Substitutions in a minibinder against the UDP-N-acetylglucosamine--peptide N-acetylglucosaminyltransferase 110 kDa subunit

Target sequence: MHYKEAIRISPTFADAYSNMGNTLKEMQDIQGALQCYTRAIQINPAFADAHSNLASIHKDSGNIPEAIASYRTALKLKPDFPDAYCNLAHCLQIVCDWTDYDDRMKKLVSIVADQLDKNRLPSVHPHHSMLYPLSHGFRKAIAERHGNLCLDKVQALIKASTVLTFYSGESWAGVLAW

Starting binder sequence: MTIAEQMREMLAQHREAVREGGGPDSPEARRIFREMIERFEEAERRIRVDGDEEALRELEEFL

Backbone model:
């Protein structure tokens, strides 16, 4: 009884810290994001998403060995974790680690194929897709899905703008200046 | 104000402080971050130690 309540409360707080970390990372507050992800892991050491988020900060900071270790922890905790797997694969390419490369590429391709089939955003970024043995069709689909997301974000920002109505043709200069 | 409302407001204040202060390392941005962490730590104590079910619901709303 107490275990079930404690487990429910602890995961909620770990999620809260991780979500705050994500927001701070988007604001370029990397130090704040690191502190939030670290706290999420302290509360719930089995929180795979927090380990993956910490790994992404290490990767972006050039700390590739630390990123690899953290992605591997995330995958141990949650083996079906496409973003962590694909980012680990990228880190391993960066350090030229070809151990089990054929199996790694088979799994990476199967992940992308499944995501494309389910109309999900592929975990392989278009800029990295040229590193892998992907078909031209897969590379094109990866680029299109990421490109469509970028367009959706720009459209949402235009609609959320406080500048006068731009779709009615009044003023475009305010929108373009941001 | 609920925990969710407080945190959303503080995130908006942090975003503005980062923009106005030239980055997340500005004194005001760091102050707001510290305050956000203090609020989360107090909410954690209220839920874990005091059994505050309303605070738990408010935190879940933030997520």
């Amino acid at each position: 009884m107490h275990y079930k309540e404690a487990i429910r409360i602890s995961p909620t707080f770990a999620d809260a810290y991780s979500n705050m970390g994500n927001t701070l990372k988007e604001m370029q507050d990397i130090q704040g994001a690191l502190q939030c992800y670290t706290r999420a892991i302290q509360i719930n050491p089995a929180f795979a998403d927090a380990h993956s988020n910490l790994a992404s900060i290490h990767k972006d900071s050039g700390n590739i060995p630390e990123a690899i270790a953290s992605y591997r922890t995330a995958l141990k905790l949650k083996p079906d974790f496409p973003d962590a797997y694909c980012n680990l694969a990228h880190c391993l390419q960066i350090v030229c680690d070809w151990t089990d490369y054929d199996d790694r590429m088979k799994k990476l391709v199967s992940i992308v194929a499944d995501q494309l089939d389910k109309n999900r955003l592929p975990s392989v970024h278009p800029h990295h897709s040229m590193l892998y043995p992907l078909s031209h069709g897969f590379r094109k689909a990866i680029a299109e899905r990421h490109g469509n997301l970028c367009l959706d974000k720009v459209q949402a920002l235009i609609k959320a703008s406080t500048v006068l109505t731009f779709y009615s043709g009044e003023s475009w200069a305010g929108v373009l200046a941001w | 104000m609920t925990i969710a409302e407080q945190m959303r407001e503080m995130l908006a204040q942090h975003r503005e402080a980062v923009r106005e202060g030239g980055g997340p390392d500005s004194p005001e941005a760091r102050r707001i971050f510290r305050e956000m962490i203090e609020r989360f730590e107090e909410a954690e104590r209220r839920i874990r130690v005091d059994g505050d079910e309303e605070a738990l619901r408010e935190l879940e709303e933030f997520l």

All structures and effects on binding described here are computed predictions, with no laboratory measurement behind them.

1. Binding is evaluated for Arg15Pro + Val18Thr + Asp25Asn + Phe33Met, which is predicted to weaken it relative to the starting design. Originally, Arg15 in binder helix 1 rests against target Met27, and Phe33 in helix 2 against target Leu24, Gly32, Gln35 and Cys36. The variant cannot be placed reliably. Proline may disrupt helix 1, but no substitution is isolated.

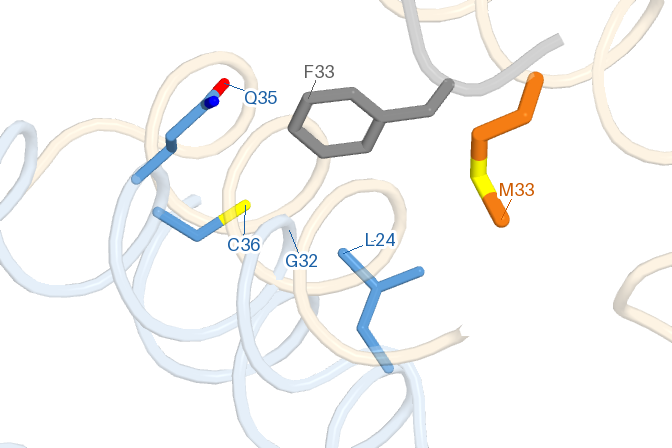
Phe33Met overlaid on the earlier pose near target Leu24, Gly32, Gln35 and Cys36, with the old side chain gray, the new one orange and target residues blue. In every panel, a dashed line is a polar contact in that particular model; the text goes by what most predictions agree on, which may be fewer bonds.

2. Carrying Leu59Val, the binder is predicted to bind far more strongly, and it becomes the best design so far. In helix 3, valine keeps leucine's contacts with target Thr12 and Phe13 but gives up Ala16, while binder Phe40 now reaches target Phe13. The shorter side chain may let the helices settle more closely around that ring.

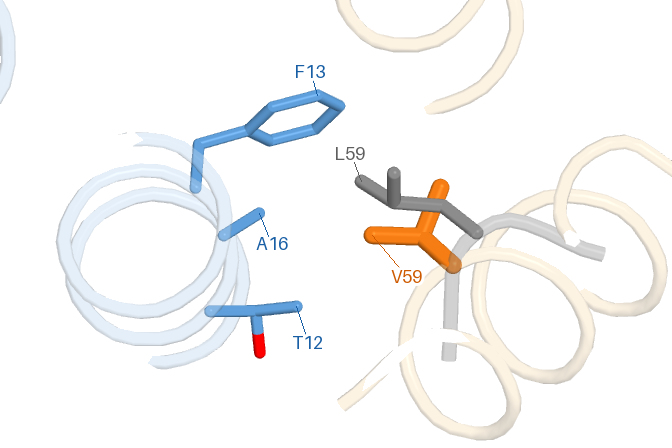
Leu59Val beside target Thr12, Phe13 and Ala16.

3. With Phe33Arg + Ala43Leu + Arg48Leu + Leu56Ile, predicted binding becomes far worse. Previously, binder Ala43 meets target Phe13, and binder Leu56 meets target Arg8, Ile9 and Thr12. No dependable binding arrangement emerges. A charge on the largely nonpolar patch under Phe33 is a plausible cause, though the other substitutions may contribute.

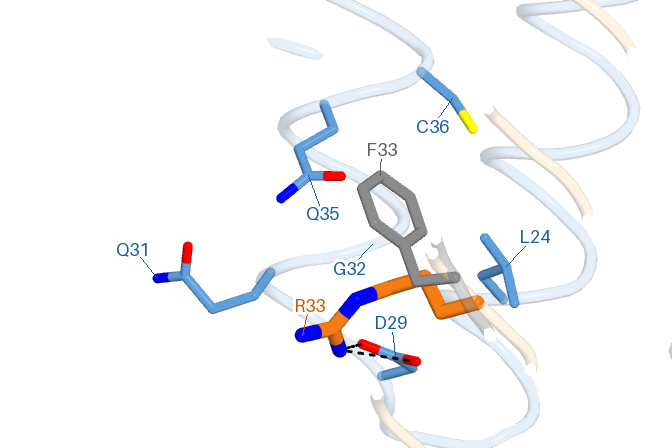
Phe33Arg near target Leu24, Gly32, Gln35 and Cys36.

4. Modelling indicates that Pro24Leu greatly weakens the interface. This binder loop proline lies against target Gln28 and Asp29, and without it the binder's position is uncertain. Its rigid ring probably holds the loop in a shape that leucine cannot maintain.

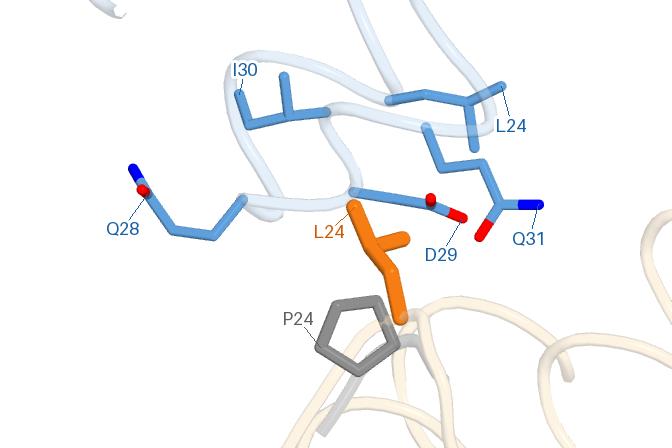
Pro24Leu overlaid on the earlier pose near target Gln28 and Asp29.

5. Binding is evaluated for Leu11Ala + Phe33Arg + Ile37Lys + Arg45Glu, which is predicted to reduce it sharply. Binder Leu11 normally touches target Thr23 and Met27, and binder Ile37 touches target Tyr17; Arg45 has no lasting partner. No reliable complex is obtained, possibly because several hydrophobic contact residues shrink or become charged at once.

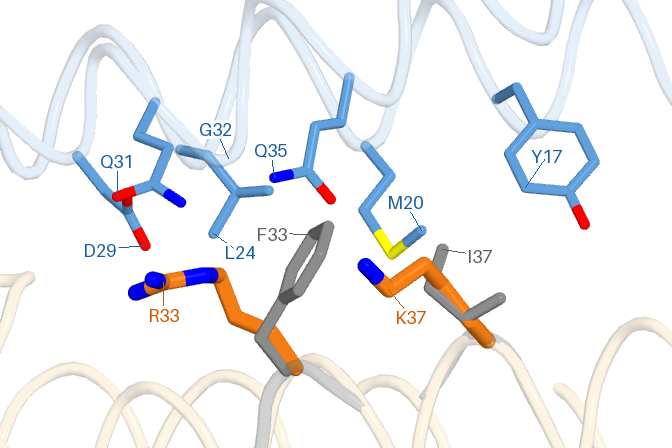
Phe33Arg and Ile37Lys overlaid on the earlier pose near target Tyr17, Met20, Leu24 and Gly32.

6. Carrying Phe33Arg alone, the binder is expected to be far weaker than the best design so far. It again lacks a dependable placement, so this substitution could by itself account for designs 3 and 5. A flat ring presumably covers target Leu24 and the small Gly32 well, whereas arginine's charge is costly to bury there.

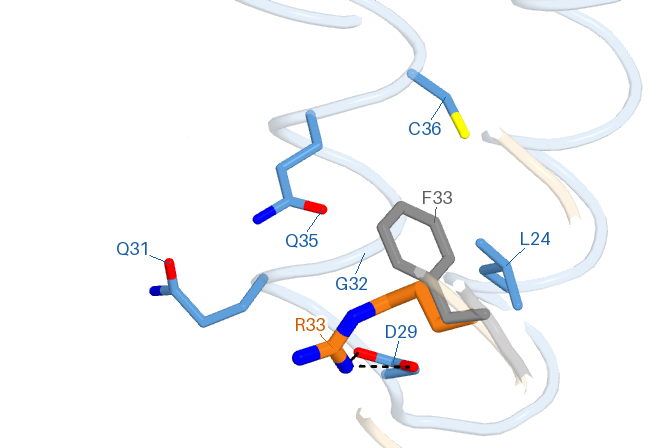
Phe33Arg beside target Leu24, Gly32, Gln35 and Cys36.

7. With Arg48Val, predicted binding falls steeply. Arginine, late in helix 2, only grazes target Ile9. Valine makes fuller contact, but binder Phe40 loses target Phe13 and binder Val59 loses target Thr12. The local gain may come at the expense of how the whole binder sits.

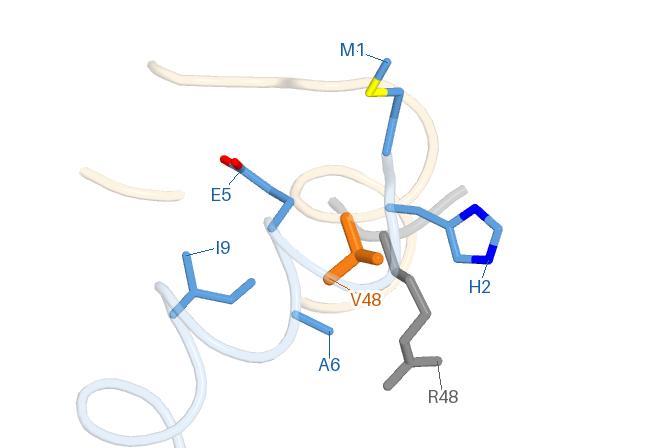
Arg48Val near target Met1, Glu5 and Ile9.

8. Modelling indicates that Phe40Leu strengthens the interface, giving a new best design so far. Leucine in helix 2 retains target Tyr17 and Met20 while releasing Phe13 and Ala16, and binder Glu41 gains a salt bridge to target Arg39. A smaller hydrophobic side chain seems to fit this central site better, despite its narrower reach.

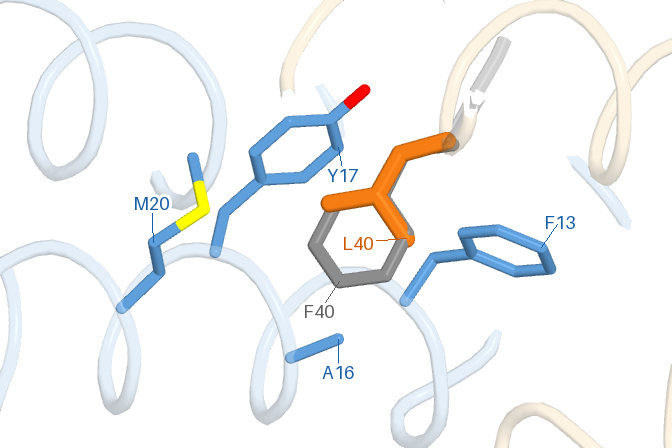
Phe40Leu beside target Phe13, Ala16, Tyr17 and Met20.

9. Binding is evaluated for Arg48Pro, which is predicted to impair it severely. Arginine has no persistent partner here, whereas proline touches target Met1 and Ile9. Binder Glu44 hydrogen-bonds to target Tyr17 and takes over the Arg39 salt bridge from Glu41, but binder Ile37 loses Tyr17 and Leu63 loses target Thr12. As with valine, closer contact with Ile9 accompanies losses elsewhere, suggesting an unfavorable shift.

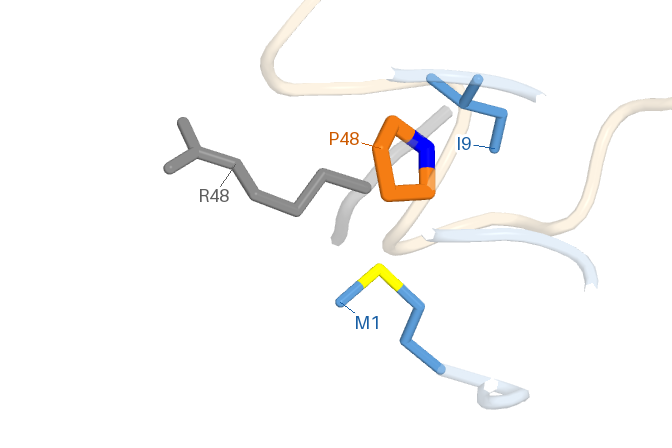
Arg48Pro near target Met1 and Ile9, with the old binder overlaid on the new pose.

10. Carrying Leu11Phe + Leu40Phe + Ala43Lys + Arg48Gln, the binder is predicted to be much weaker. Binder Phe11 adds target Met20 and Leu24, and Phe40 regains target Phe13 and Ala16, but Lys43 only brushes the Phe13 ring that alanine sat against. Binder His14, Pro24 and Leu56 lose target Leu24, Gln28 and Thr12, respectively. The added bulk may collectively displace the binder.

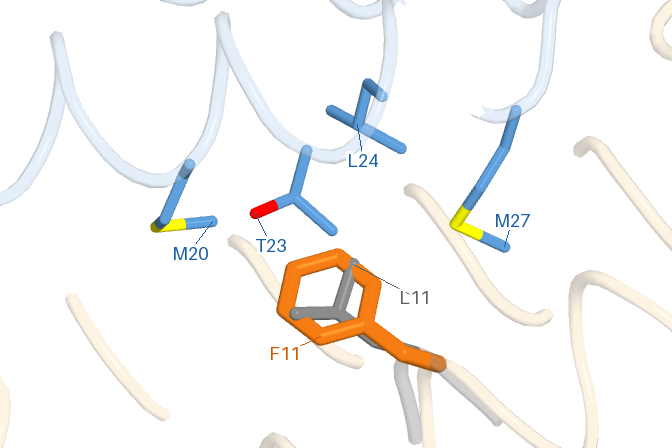
Leu11Phe near target Met20, Thr23, Leu24 and Met27, with the old binder overlaid on the new pose.

11. With Glu44Asp, predicted binding drops substantially. Both acidic side chains lie against target Phe13 from helix 2, with aspartate shorter by one methylene group. The contacts do not explain the loss.

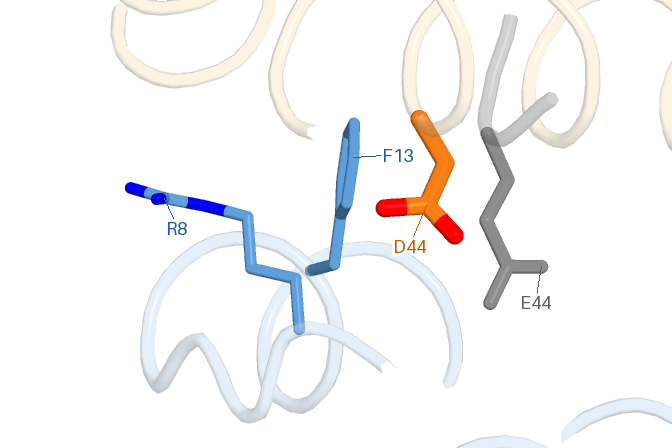
Glu44Asp near target Arg8 and Phe13.

12. Modelling indicates that Met7Ser + Asp25Ser + Ile37Val + Leu63Phe greatly weakens the interface. Binder Ser7 loses methionine's faint contact with target Met20, and Val37 scarcely reaches target Tyr17 and Met20. At the binder's C terminus, Phe63 keeps target Ala16 but trades Thr12 and Asp15 for Asn19. Thinner coverage of Tyr17 and Met20 is one possible cause.

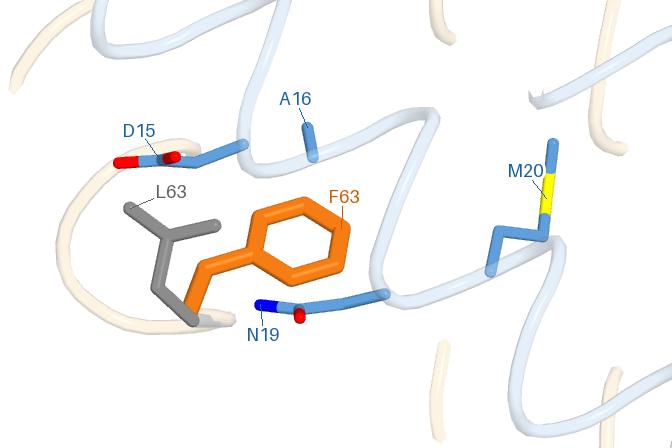
Leu63Phe near target Asp15, Ala16 and Asn19, with the old binder overlaid on the new pose.

13. Binding is evaluated for Leu40Phe + Glu41Gln + Arg48Phe + Leu63Trp, which is predicted to diminish it greatly. Glutamine removes the charge that paired with target Arg39, and large rings enter at the other positions. The binder cannot be positioned with confidence. Crowding is plausible, although the individual effects cannot be separated.

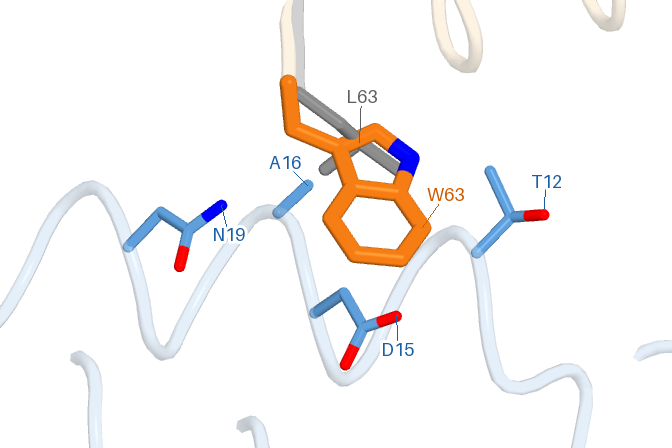
Leu63Trp overlaid on the earlier pose near target Thr12, Asp15, Ala16 and Asn19.

14. Carrying Ile47Ala, the binder is predicted to bind about as well as the best design so far, which is retained. Alanine in helix 2 keeps target Phe13 and adds Ile9. Binder Arg48 now touches Ile9 and hydrogen-bonds to target Ser10, while the salt bridge to target Arg39 passes from binder Glu41 to Glu44. Isoleucine's bulk appears dispensable.

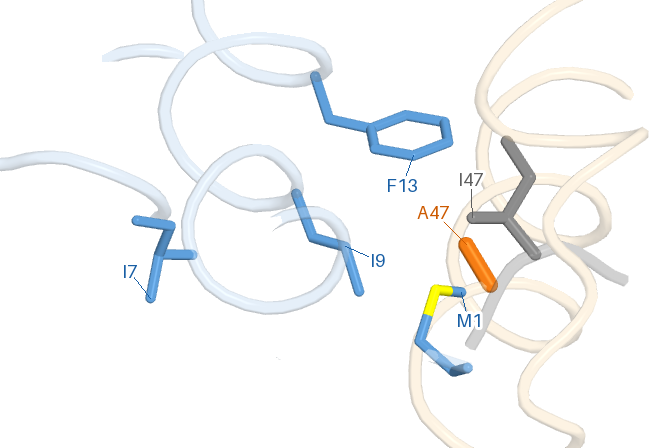
Ile47Ala beside target Ile9 and Phe13.

15. With Ile37Met + Glu44Asp + Ile47Ala + Leu63Val, predicted binding improves, and this becomes the best design so far. Binder Met37 keeps target Tyr17 and Met20, Asp44 keeps Phe13, Ala47 adds Ile9, and Val63 holds Asp15 and Ala16 but releases Thr12. Binder Leu40 gains target Ala16, Arg48 gains Ile9, and Glu41 forms a backbone hydrogen bond with Tyr17. No single substitution can be credited. Glu44Asp is unfavorable alone, so its effect seems to depend on its neighbors.

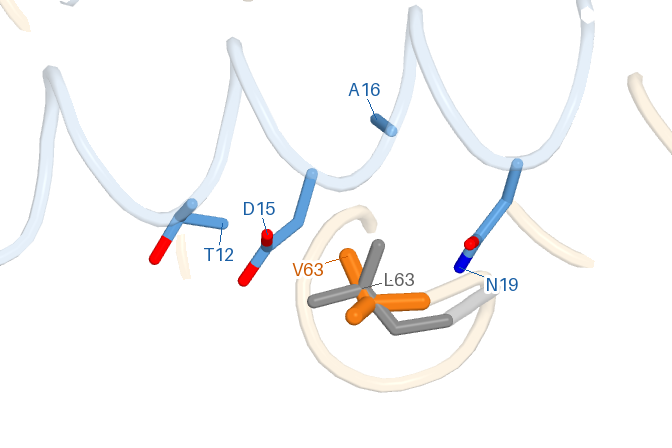
Leu63Val near target Thr12, Asp15 and Ala16, with the old binder overlaid on the new pose.

16. Modelling indicates that Asp44Arg severely weakens the interface. Aspartate rests against target Phe13, whereas the arginine variant has no reliable placement. A long, positive side chain may crowd that ring or be repelled by target Arg39.

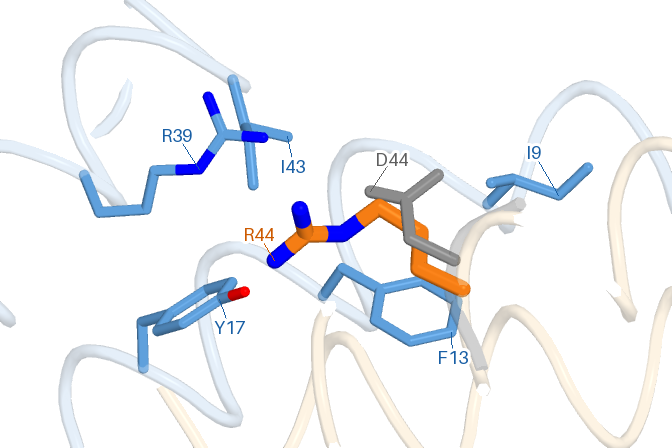
Asp44Arg overlaid on the earlier pose near target Phe13, Tyr17 and Arg39.

The best design overall is design 15, which carries Ile37Met + Phe40Leu + Glu44Asp + Ile47Ala + Leu59Val + Leu63Val. Its interface is modelled with confidence, and its predicted binding is far better than that of the starting design.

Final binder sequence: MTIAEQMREMLAQHREAVREGGGPDSPEARRIFREMMERLEEADRRARVDGDEEALREVEEFV

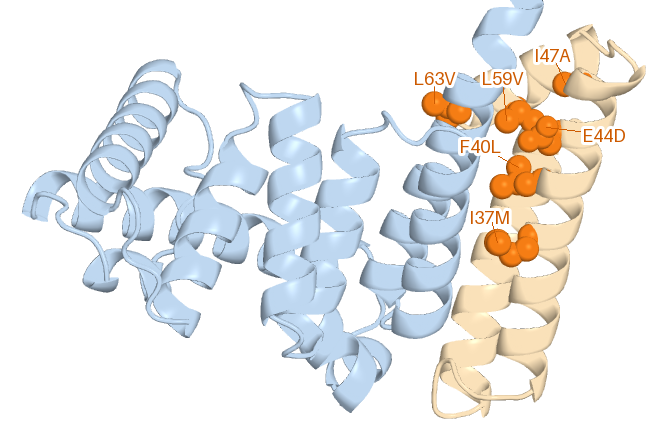
The final complex, with the target pale blue, the binder pale orange and side chains that differ from the start as orange spheres.

The predictions favor compact hydrophobic coverage of target Ile9, Thr12, Phe13, Ala16, Tyr17 and Met20. Binder Val59 and Leu40 have the most direct support, each outperforming a larger residue. Met37, Ala43, Ala47, Leu56 and Val63 complete this surface, though their separate benefits are unproven. At the other end, the predictions favor keeping binder Phe33 against target Leu24 and Gly32, and Pro24 against target Gln28 and Asp29.

Polar contacts in the final model pair binder His14 with target Asp29, Arg48 with Ser10, and Glu60 with Arg8. Position 48 fares best as arginine, and position 44 as an acidic residue whose preferred length depends on its surroundings. The predictions disfavor arginine at 33 or 44, leucine at 24, and valine or proline at 48. Large rings at 11 or 63 are also suspect, but appear only alongside other substitutions. Overall, fit across the whole interface appears to matter more than extra contacts at any one position.